# Fitting a helical minibinder to an iron-molybdenum cofactor biosynthesis domain

The chemical problem at this site is that greasy and polar groups share the same loops. The target, a dinitrogenase iron-molybdenum cofactor biosynthesis domain-containing protein from Ignavibacteria, presents Phe9, Pro15, Trp65 and Trp84 alongside Arg12, Arg16 and Gln86. A binder has to cover the rings without stranding the charges and hydrogen-bonding groups beside them.

Target sequence: MRRIAITVFHERVAPRLDSADNLILVTVDNGKIKSRELVLLREKDPLRKVDVIFKIKPDLLICGWLTKMCEYKLRHSNIKLIPWVQGNVENILSLCLENTVIEGSYYADKTLSELYSVK

The starting design is a 70-residue minibinder that meets this surface with two helices.

Starting sequence: MSEAIRRFRLRFLENELKFFSDAIKVAGKKLIENIEINKDEEKIKYYADLLAKAIKFYSLTLEAYKEIKQ

This is the structural model for those sequences.
């Protein structure tokens, strides 16, 4: 059983972790989604917002861009961080189930680029 | 920061700027439509909030873009 957290803005990955107001927590077992939970990130202070994420205890956090301080704090934790992800949350989640989400690399493949497209 | 990383991050931010620019246009148009035609208070509040948040994210994204572009 794996817990995947994604900071969100409506149906998209929130552009900036530090300013995200919502997080979706997805529980996955044997490649199947068992639950989705919308979590309000009421804390406005970026570092305290990261503390809320620590209390949630996800195995994986997917987010957009973030400040160096938030990144530092997350990378010194047990949470796996995949930052600099953009696009539709459900499409990103499907890629997570297939283990194809790219960790903040410059070269998103064509599939990820299509998922990041704005209509 | 490597040049490859820099180019990827600039492209990321450009894509977000395009998205939020479009979101501002749509939310603004829908807000005006609901004020002038539908007179729907709930939709006025919804699109006003959406517009405000889209402007906020556009501004934050532009700041990051300018910092990396230098």
């Amino acid at each position: 059983m794996r817990r995947i957290a994604i900071t969100v803005f409506h149906e998209r990955v929130a552009p900036r972790l530090d300013s995200a107001d919502n997080l979706i927590l997805v529980t996955v077992d044997n490649g199947k989604i068992k639950s989705r939970e919308l979590v309000l990130l009421r804390e406005k202070d970026p570092l305290r917002k990261v503390d809320v994420i620590f209390k949630i205890k996800p195995d994986l956090l997917i987010c957009g861009w973030l400040t160096k301080m938030c990144e530092y704090k997350l990378r010194h934790s047990n949470i796996k961080l995949i930052p600099w992800v953009q696009g539709n949350v459900e499409n990103i989640l499907s890629l997570c189930l297939e283990n194809t989400v790219i960790e903040g690399s410059y070269y998103a493949d064509k599939t990820l680029s299509e998922l990041y497209s704005v209509k | 920061m490597s040049e490859a990383i820099r180019r990827f991050r600039l492209r990321f931010l450009e894509n977000e700027l395009k998205f939020f620019s479009d979101a501002i246009k749509v939310a603004g148009k829908k807000l005006i439509e609901n004020i002038e035609i539908n007179k729907d208070e709930e939709k006025i509040k919804y699109y006003a909030d959406l517009l405000a948040k889209a402007i906020k994210f556009y501004s934050l994204t532009l700041e990051a873009y300018k910092e990396i572009k230098q």

Every structure here is a prediction, and every verdict on binding is computed from those structures, not measured. Each mutant is made from, and compared with, the best design so far, which we call the reference. Substitutions always refer to the binder.

## Leu60 to Met and Ala64 to Val

This mutant is predicted to bind far worse. In the reference, these helix 2 residues rest against the target's Arg16 and Trp65, respectively. The mutant cannot be placed reliably, so there are no new contacts to inspect. A branched valine may fit poorly beside the indole, but either substitution could be responsible, and both are dropped.

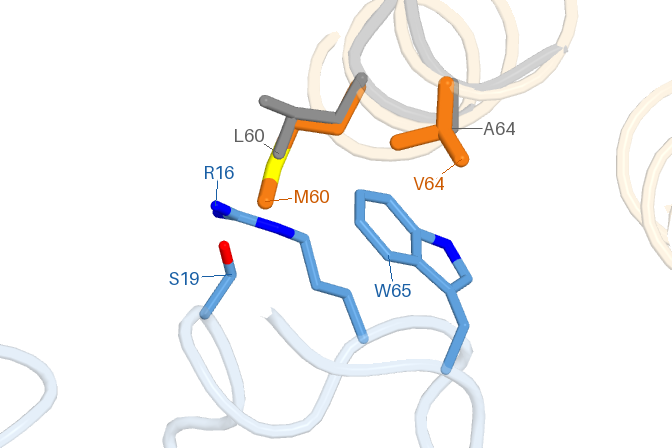
Leu60 to Met and Ala64 to Val are overlaid on the reference pose near Arg16, Ser19 and Trp65, with old side chains gray, new ones orange and target residues blue. Dashes in these pictures mark polar contacts in a single prediction; some don't hold up in repeat predictions, and the text doesn't count them.

## Phe8 to Ile and Phe12 to Asn

Predicted binding is weaker, and the reference stands. Phe8 only grazes the target, and Ile8 makes no lasting contact. Phe12, however, lies against the target's Gly64, Trp65, Trp84, Val85 and Gln86, with a backbone hydrogen bond to Gln86. The mutant docks differently, leaving Asn12 against the target's Phe9. A small amide is probably a poor replacement for a ring in that largely nonpolar patch.

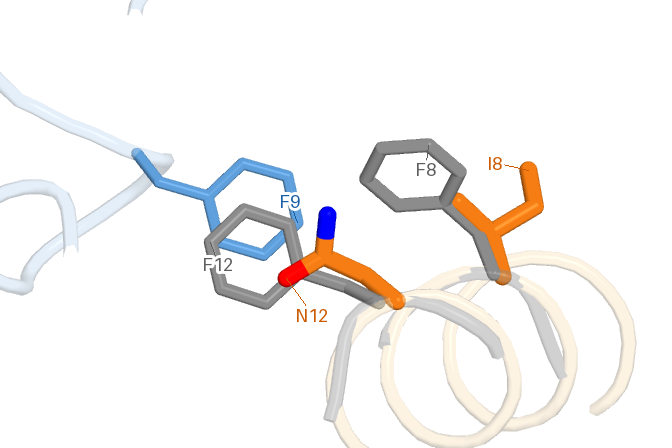
Phe12 to Asn and Phe8 to Ile are shown with the target's Phe9, the old binder overlaid on the new pose.

## Leu13 to Phe and Phe57 to Trp

The calculation favors this pair, which becomes the reference. Phe13 covers the target's Trp65 and Trp84, as leucine did. Trp57 keeps the contacts with the target's Phe9, Pro15 and Ser19 and extends to Ala14 and Ala20. The target's Arg16 also gains a backbone hydrogen bond with Leu60, a salt bridge with Glu63 and packing from Ala64. The broader indole is a plausible source of the gain, though this mutant cannot separate the substitutions.

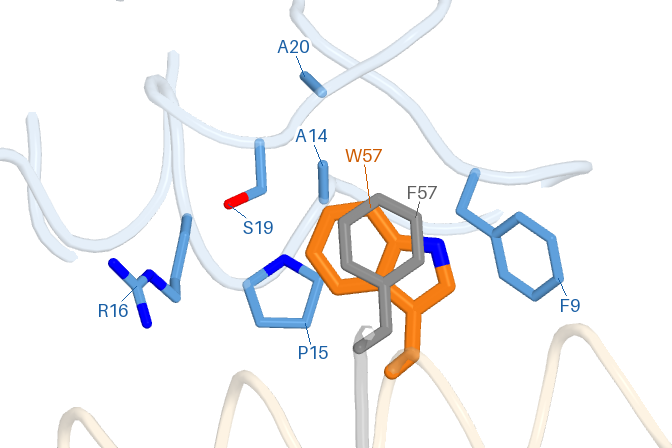
Phe57 to Trp is shown with the target's Phe9, Ala14, Pro15, Arg16, Ser19 and Ala20.

## Glu16 to Gly

This substitution is predicted to impair binding severely and is discarded. Glu16 forms a salt bridge with the target's Arg12, hydrogen-bonds to Gln86 and lies against Pro15. Glycine merely brushes Arg12, and the binder's Phe12 loses its backbone bond to Gln86. New packing by Phe12 and Leu60 apparently cannot compensate. Glycine may also loosen helix 1.

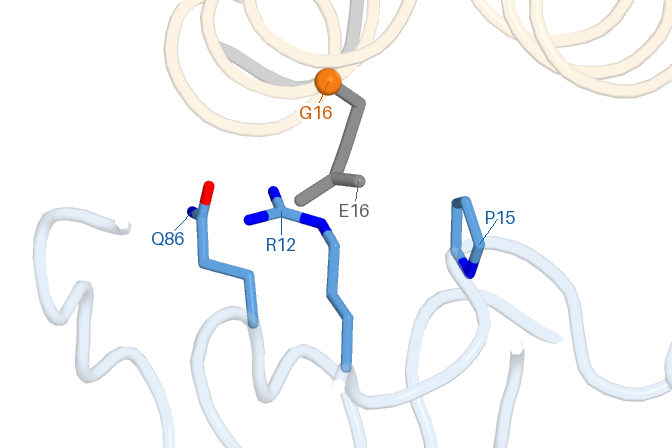
Glu16 to Gly is shown beside the target's Arg12, Pro15 and Gln86.

## Arg9 to Gln and Tyr47 to Glu

Predicted binding is essentially unchanged, so the reference stays. Gln9 leans on the target's Trp84 as arginine did, suggesting that the positive charge is dispensable. Glu47 gives up the tyrosine's contact with the target's Val118 at no evident cost.

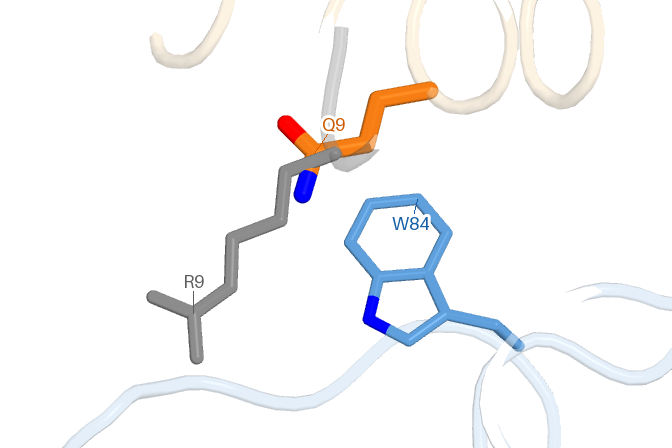
Arg9 to Gln is shown next to the target's Trp84.

## Phe12 to Leu and Tyr46 to Asp

The calculation strongly disfavors this mutant, and it is set aside. In the reference, Phe12 contacts the target's Gly64, Trp84 and Gln86, while Tyr46 touches Val118. The mutant has no dependable docking arrangement. Leucine may be unable to stand in for a flat ring, although the new charge at 46 could contribute.

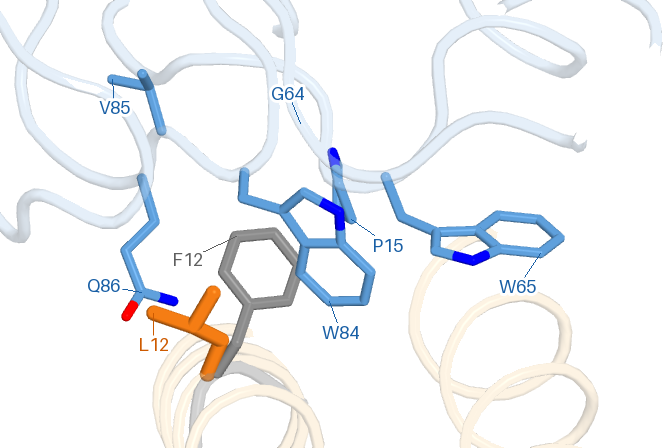
Phe12 to Leu is overlaid on the reference pose among the target's Pro15, Gly64, Trp65, Trp84, Val85 and Gln86.

## Thr61 to Ile

With isoleucine here, the design is predicted to bind better and becomes the reference. Thr61, on helix 2, scarcely reaches the target's Pro15. Ile61 sits against it, and the binder's Trp57 adds contact with the target's Arg16. Trading a hydroxyl for hydrocarbon probably suits the nonpolar proline ring.

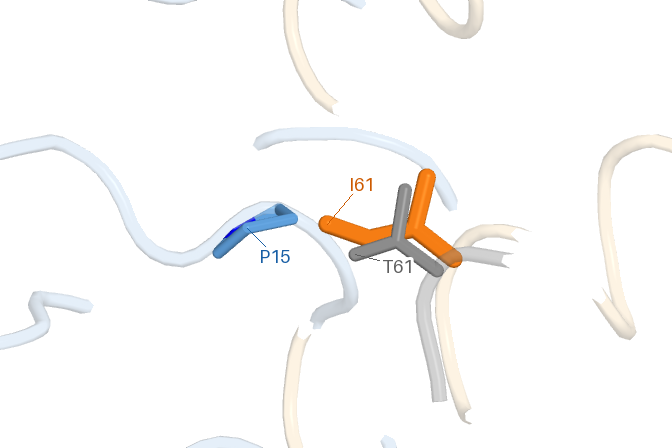
Thr61 to Ile is shown with the target's Pro15.

## Phe19 to Tyr and Lys53 to Arg

The calculation barely distinguishes this mutant from the reference, which is retained. Tyr19 keeps the contacts with the target's Arg12, Asp109 and Leu112, loses Leu115 and gains a hydrogen bond to Tyr116. Arg53 lies on the target's Phe9 as lysine did. The new bond may simply offset the lost packing and the cost of desolvating a hydroxyl.

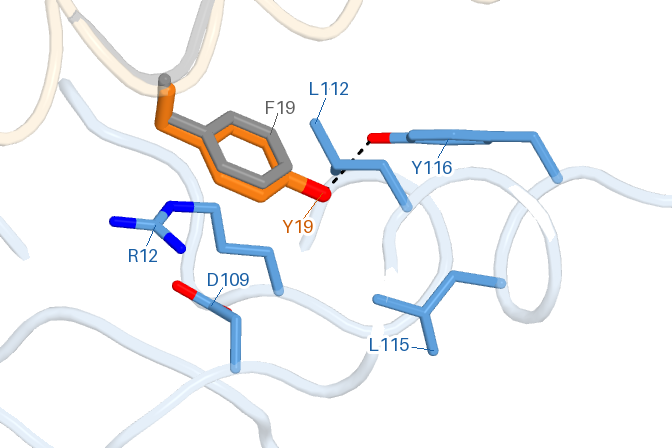
Phe19 to Tyr is shown with the target's Arg12, Asp109, Leu112, Leu115 and Tyr116.

## Phe13 to Val

Predicted binding is much weaker, and valine is rejected. Phe13 spans the target's Trp65 and Trp84, whereas Val13 has no stable contact with the target. The binder's Ala64 also leaves the target's Arg16. Valine seems too short to reach the tryptophans, and its branching is less suited to a helix.

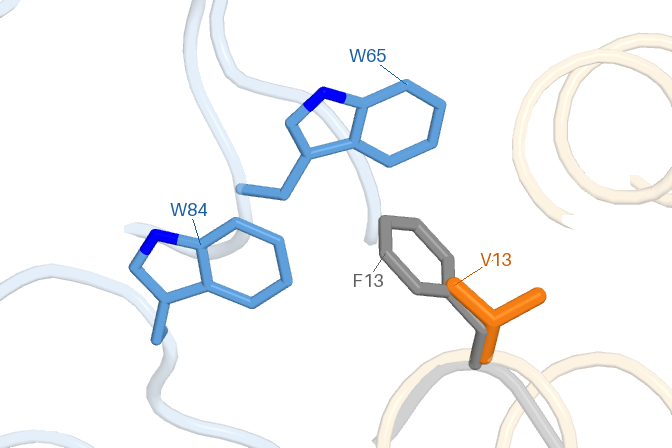
Phe13 to Val is shown with the target's Trp65 and Trp84.

## Phe12 to Thr and Tyr47 to His

This mutant is predicted to bind much worse and is not kept. Thr12 still touches the target's Trp84 and Gln86 but loses Gly64 and Trp65. Hydrogen bonds to Gln86 disappear from the binder's position 12 backbone, Asn15 and Glu16, although Ile68 picks up Trp84. His47 loses the tyrosine's packing and hydrogen bond with the target's Val118. Since glutamate was tolerated at 47, suspicion falls mainly on position 12.

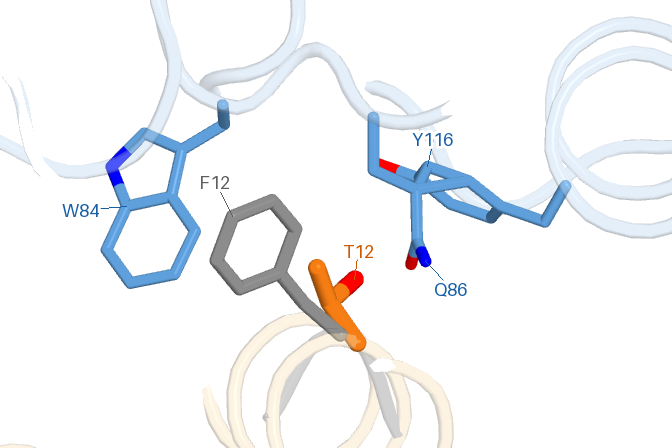
Phe12 to Thr is shown with the target's Trp84, Gln86 and Tyr116, the old binder overlaid on the new pose.

## Phe13 to Leu and Trp57 to His

The pair is predicted to impair binding, so the reference holds. Leu13 contacts the target's Trp65 but no longer Trp84. His57 retains the target's Phe9 and Pro15 while losing Ala14, Arg16, Ser19 and Ala20. The binder's Leu60, Glu63 and Ala64 also lose their interactions with Arg16, despite some new packing elsewhere. The smaller, more polar imidazole probably covers this loop poorly, though leucine may share the blame.

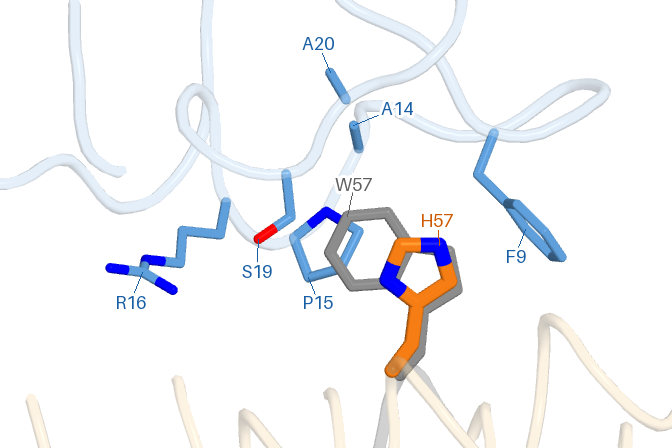
Trp57 to His is shown with the target's Phe9, Ala14, Pro15, Arg16, Ser19 and Ala20.

## Lys43 to Met

Methionine makes no appreciable difference to predicted binding and is not adopted. Both side chains rest on the target's Val118, suggesting that this contact uses the carbon chain and is indifferent to the charge.

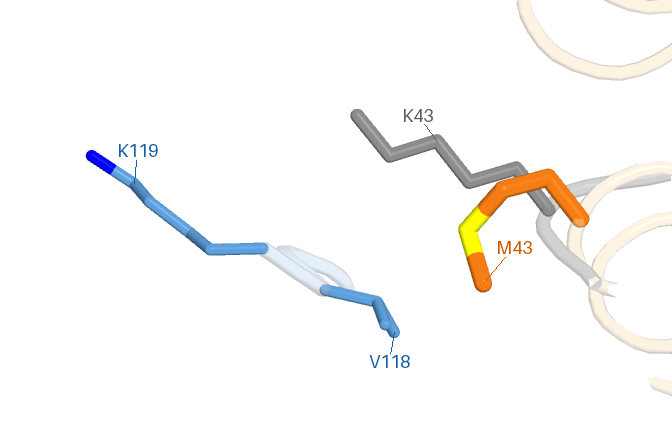
Lys43 to Met is shown near the target's Val118 and Lys119.

## Phe8 to Leu and Tyr47 to Phe

Predicted binding stays about level, leaving the reference in place. Leu8 loses the contact with the target's Gly104, and Phe47 neither touches Val118 nor bonds to its backbone. Both positions look peripheral. The binder's Glu16 also loses its hydrogen bond to the target's Gln86, so that bond alone seems expendable.

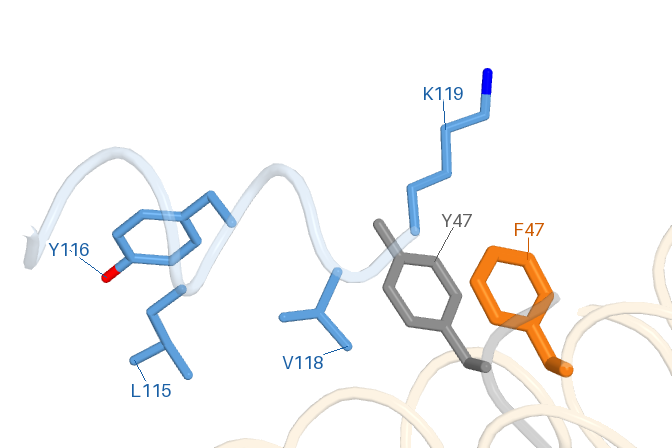
Tyr47 to Phe is shown with the target's Leu115, Tyr116, Val118 and Lys119.

## Arg9 to Lys and Ile61 to Val

This mutant is predicted to bind about as well as the reference and is not carried forward. Lys9 stays on the target's Trp84 but lacks the salt bridge that arginine makes to Glu103 in the current reference. Val61 still meets the target's Pro15. Valine is close to threonine in size, which hints that nonpolar character matters more than length at 61.

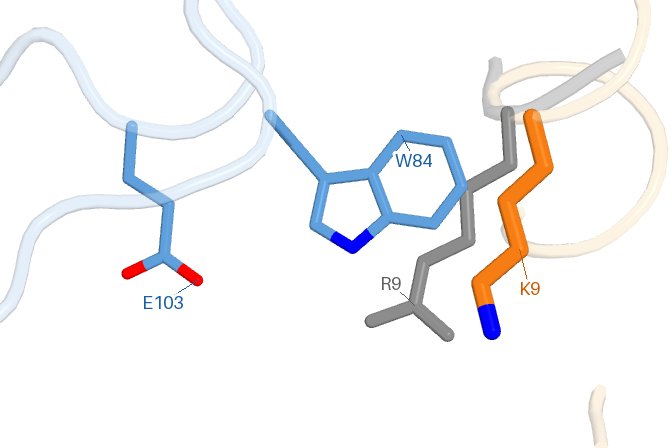
Arg9 to Lys is shown with the target's Trp84 and Glu103.

## Phe13 to Tyr

The calculation has no clear preference, and phenylalanine stays. Tyr13 covers the target's Trp65 and Trp84 just as before, so the hydroxyl appears to be accommodated. The target's Arg16 loses its hydrogen bond with Leu60, salt bridge with Glu63 and contact with Ala64, while Asn15, Leu50 and Leu60 gain packing. That network around Arg16 therefore looks replaceable.

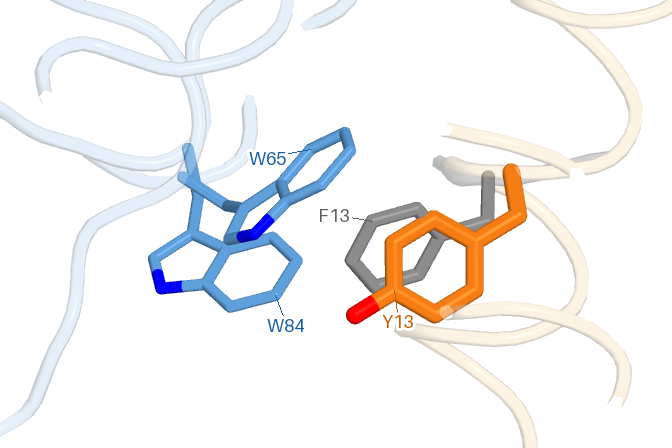
Phe13 to Tyr is shown with the target's Trp65 and Trp84.

## Leu50 to Ile and Glu67 to Lys

These substitutions leave predicted binding much the same, and neither is kept. Leu50 skims the target's His10, whereas Ile50 lies against Tyr116, and the binder's Asn15 picks up Tyr106. Glu67 only brushes the target's Trp65 and Lys67 makes no persistent contact, which may explain why the charge reversal is tolerated.

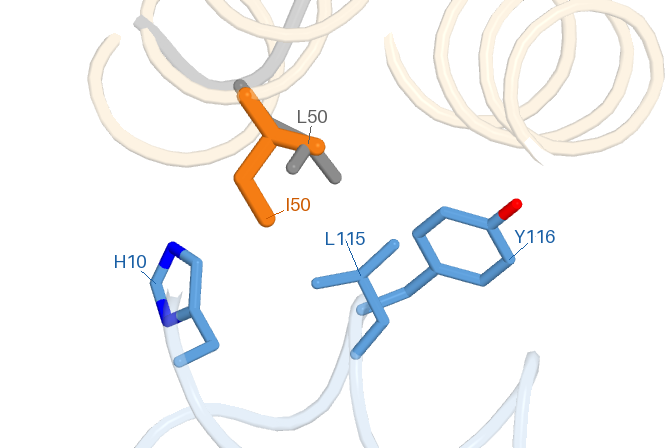
Leu50 to Ile is shown with the target's His10, Leu115 and Tyr116.

## Trp57 to Arg

Arginine is heavily disfavored by the calculation, so tryptophan remains. Arg57 keeps the target's Phe9 and forms a salt bridge with Asp21, but abandons Ala14, Pro15, Arg16, Ser19 and Ala20. An ion pair apparently cannot repay the loss of the indole's broad packing surface.

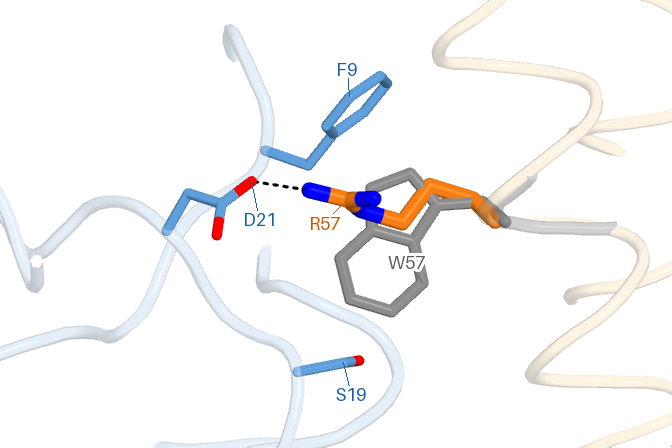
Trp57 to Arg is shown with the target's Phe9, Ser19 and Asp21, the old binder overlaid on the new pose.

## Phe13 to Leu and Ala64 to Lys

Predicted binding is stronger, and this mutant becomes the reference. Leu13 keeps both of the target's tryptophans, Trp65 and Trp84. Lys64 stays on Trp65 but leaves the target's Arg16, as do the Leu60 hydrogen bond and Glu63 salt bridge. Phe12 loses the target's Gly64, while Ile61 gains Trp65 and Leu50 gains His10. Lysine's long chain and charge can both suit an indole, but these mixed contact changes do not clearly explain the gain or assign it to either substitution.

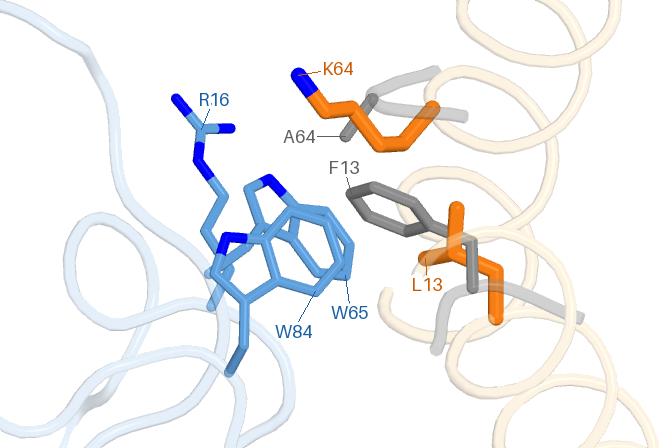
Phe13 to Leu and Ala64 to Lys are shown with the target's Arg16, Trp65 and Trp84.

## What this target wants from a binder

The best design overall carries Phe57 to Trp, Thr61 to Ile and Ala64 to Lys, with position 13 back at its original leucine. It is predicted to bind far better than the start, with a confidently modelled interface.

Final sequence: MSEAIRRFRLRFLENELKFFSDAIKVAGKKLIENIEINKDEEKIKYYADLLAKAIKWYSLILEKYKEIKQ

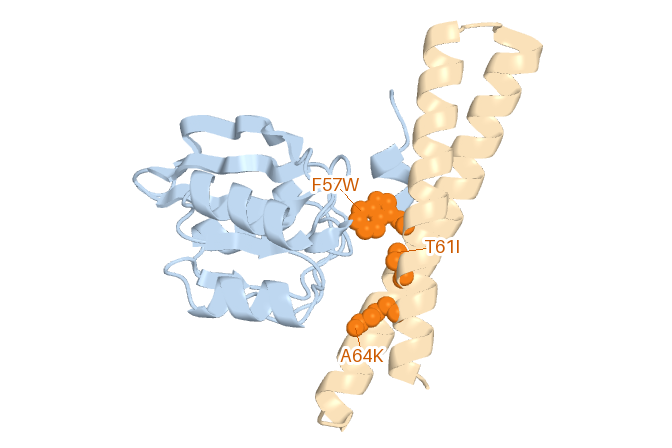
The final complex shows the target in pale blue and the binder in pale orange, with side chains that differ from the start as orange spheres.

On helix 1, the predictions favor phenylalanine at 12, against the target's Trp65, Trp84, Val85 and Gln86. Every mutant replacing it fares worse, though each carries a second substitution. Position 13 needs enough reach to cover the tryptophans, which leucine, phenylalanine and tyrosine all have. Glutamate at 16 supplies the charge partner for the target's Arg12.

On helix 2, they favor tryptophan at 57, spread over the target's Phe9 and the stretch from Ala14 to Ala20, and isoleucine or valine at 61 against Pro15. Lysine at 64, beside the target's Trp65, is favored in combination with Leu13. Binder positions 8, 9, 43, 47, 50 and 67 appear more forgiving.

The calculations argue against small or polar residues at 12, valine at 13, glycine at 16, histidine or arginine at 57, and Met60 paired with Val64. Above all, they favor keeping the target's rings covered over giving up that packing for an extra salt bridge.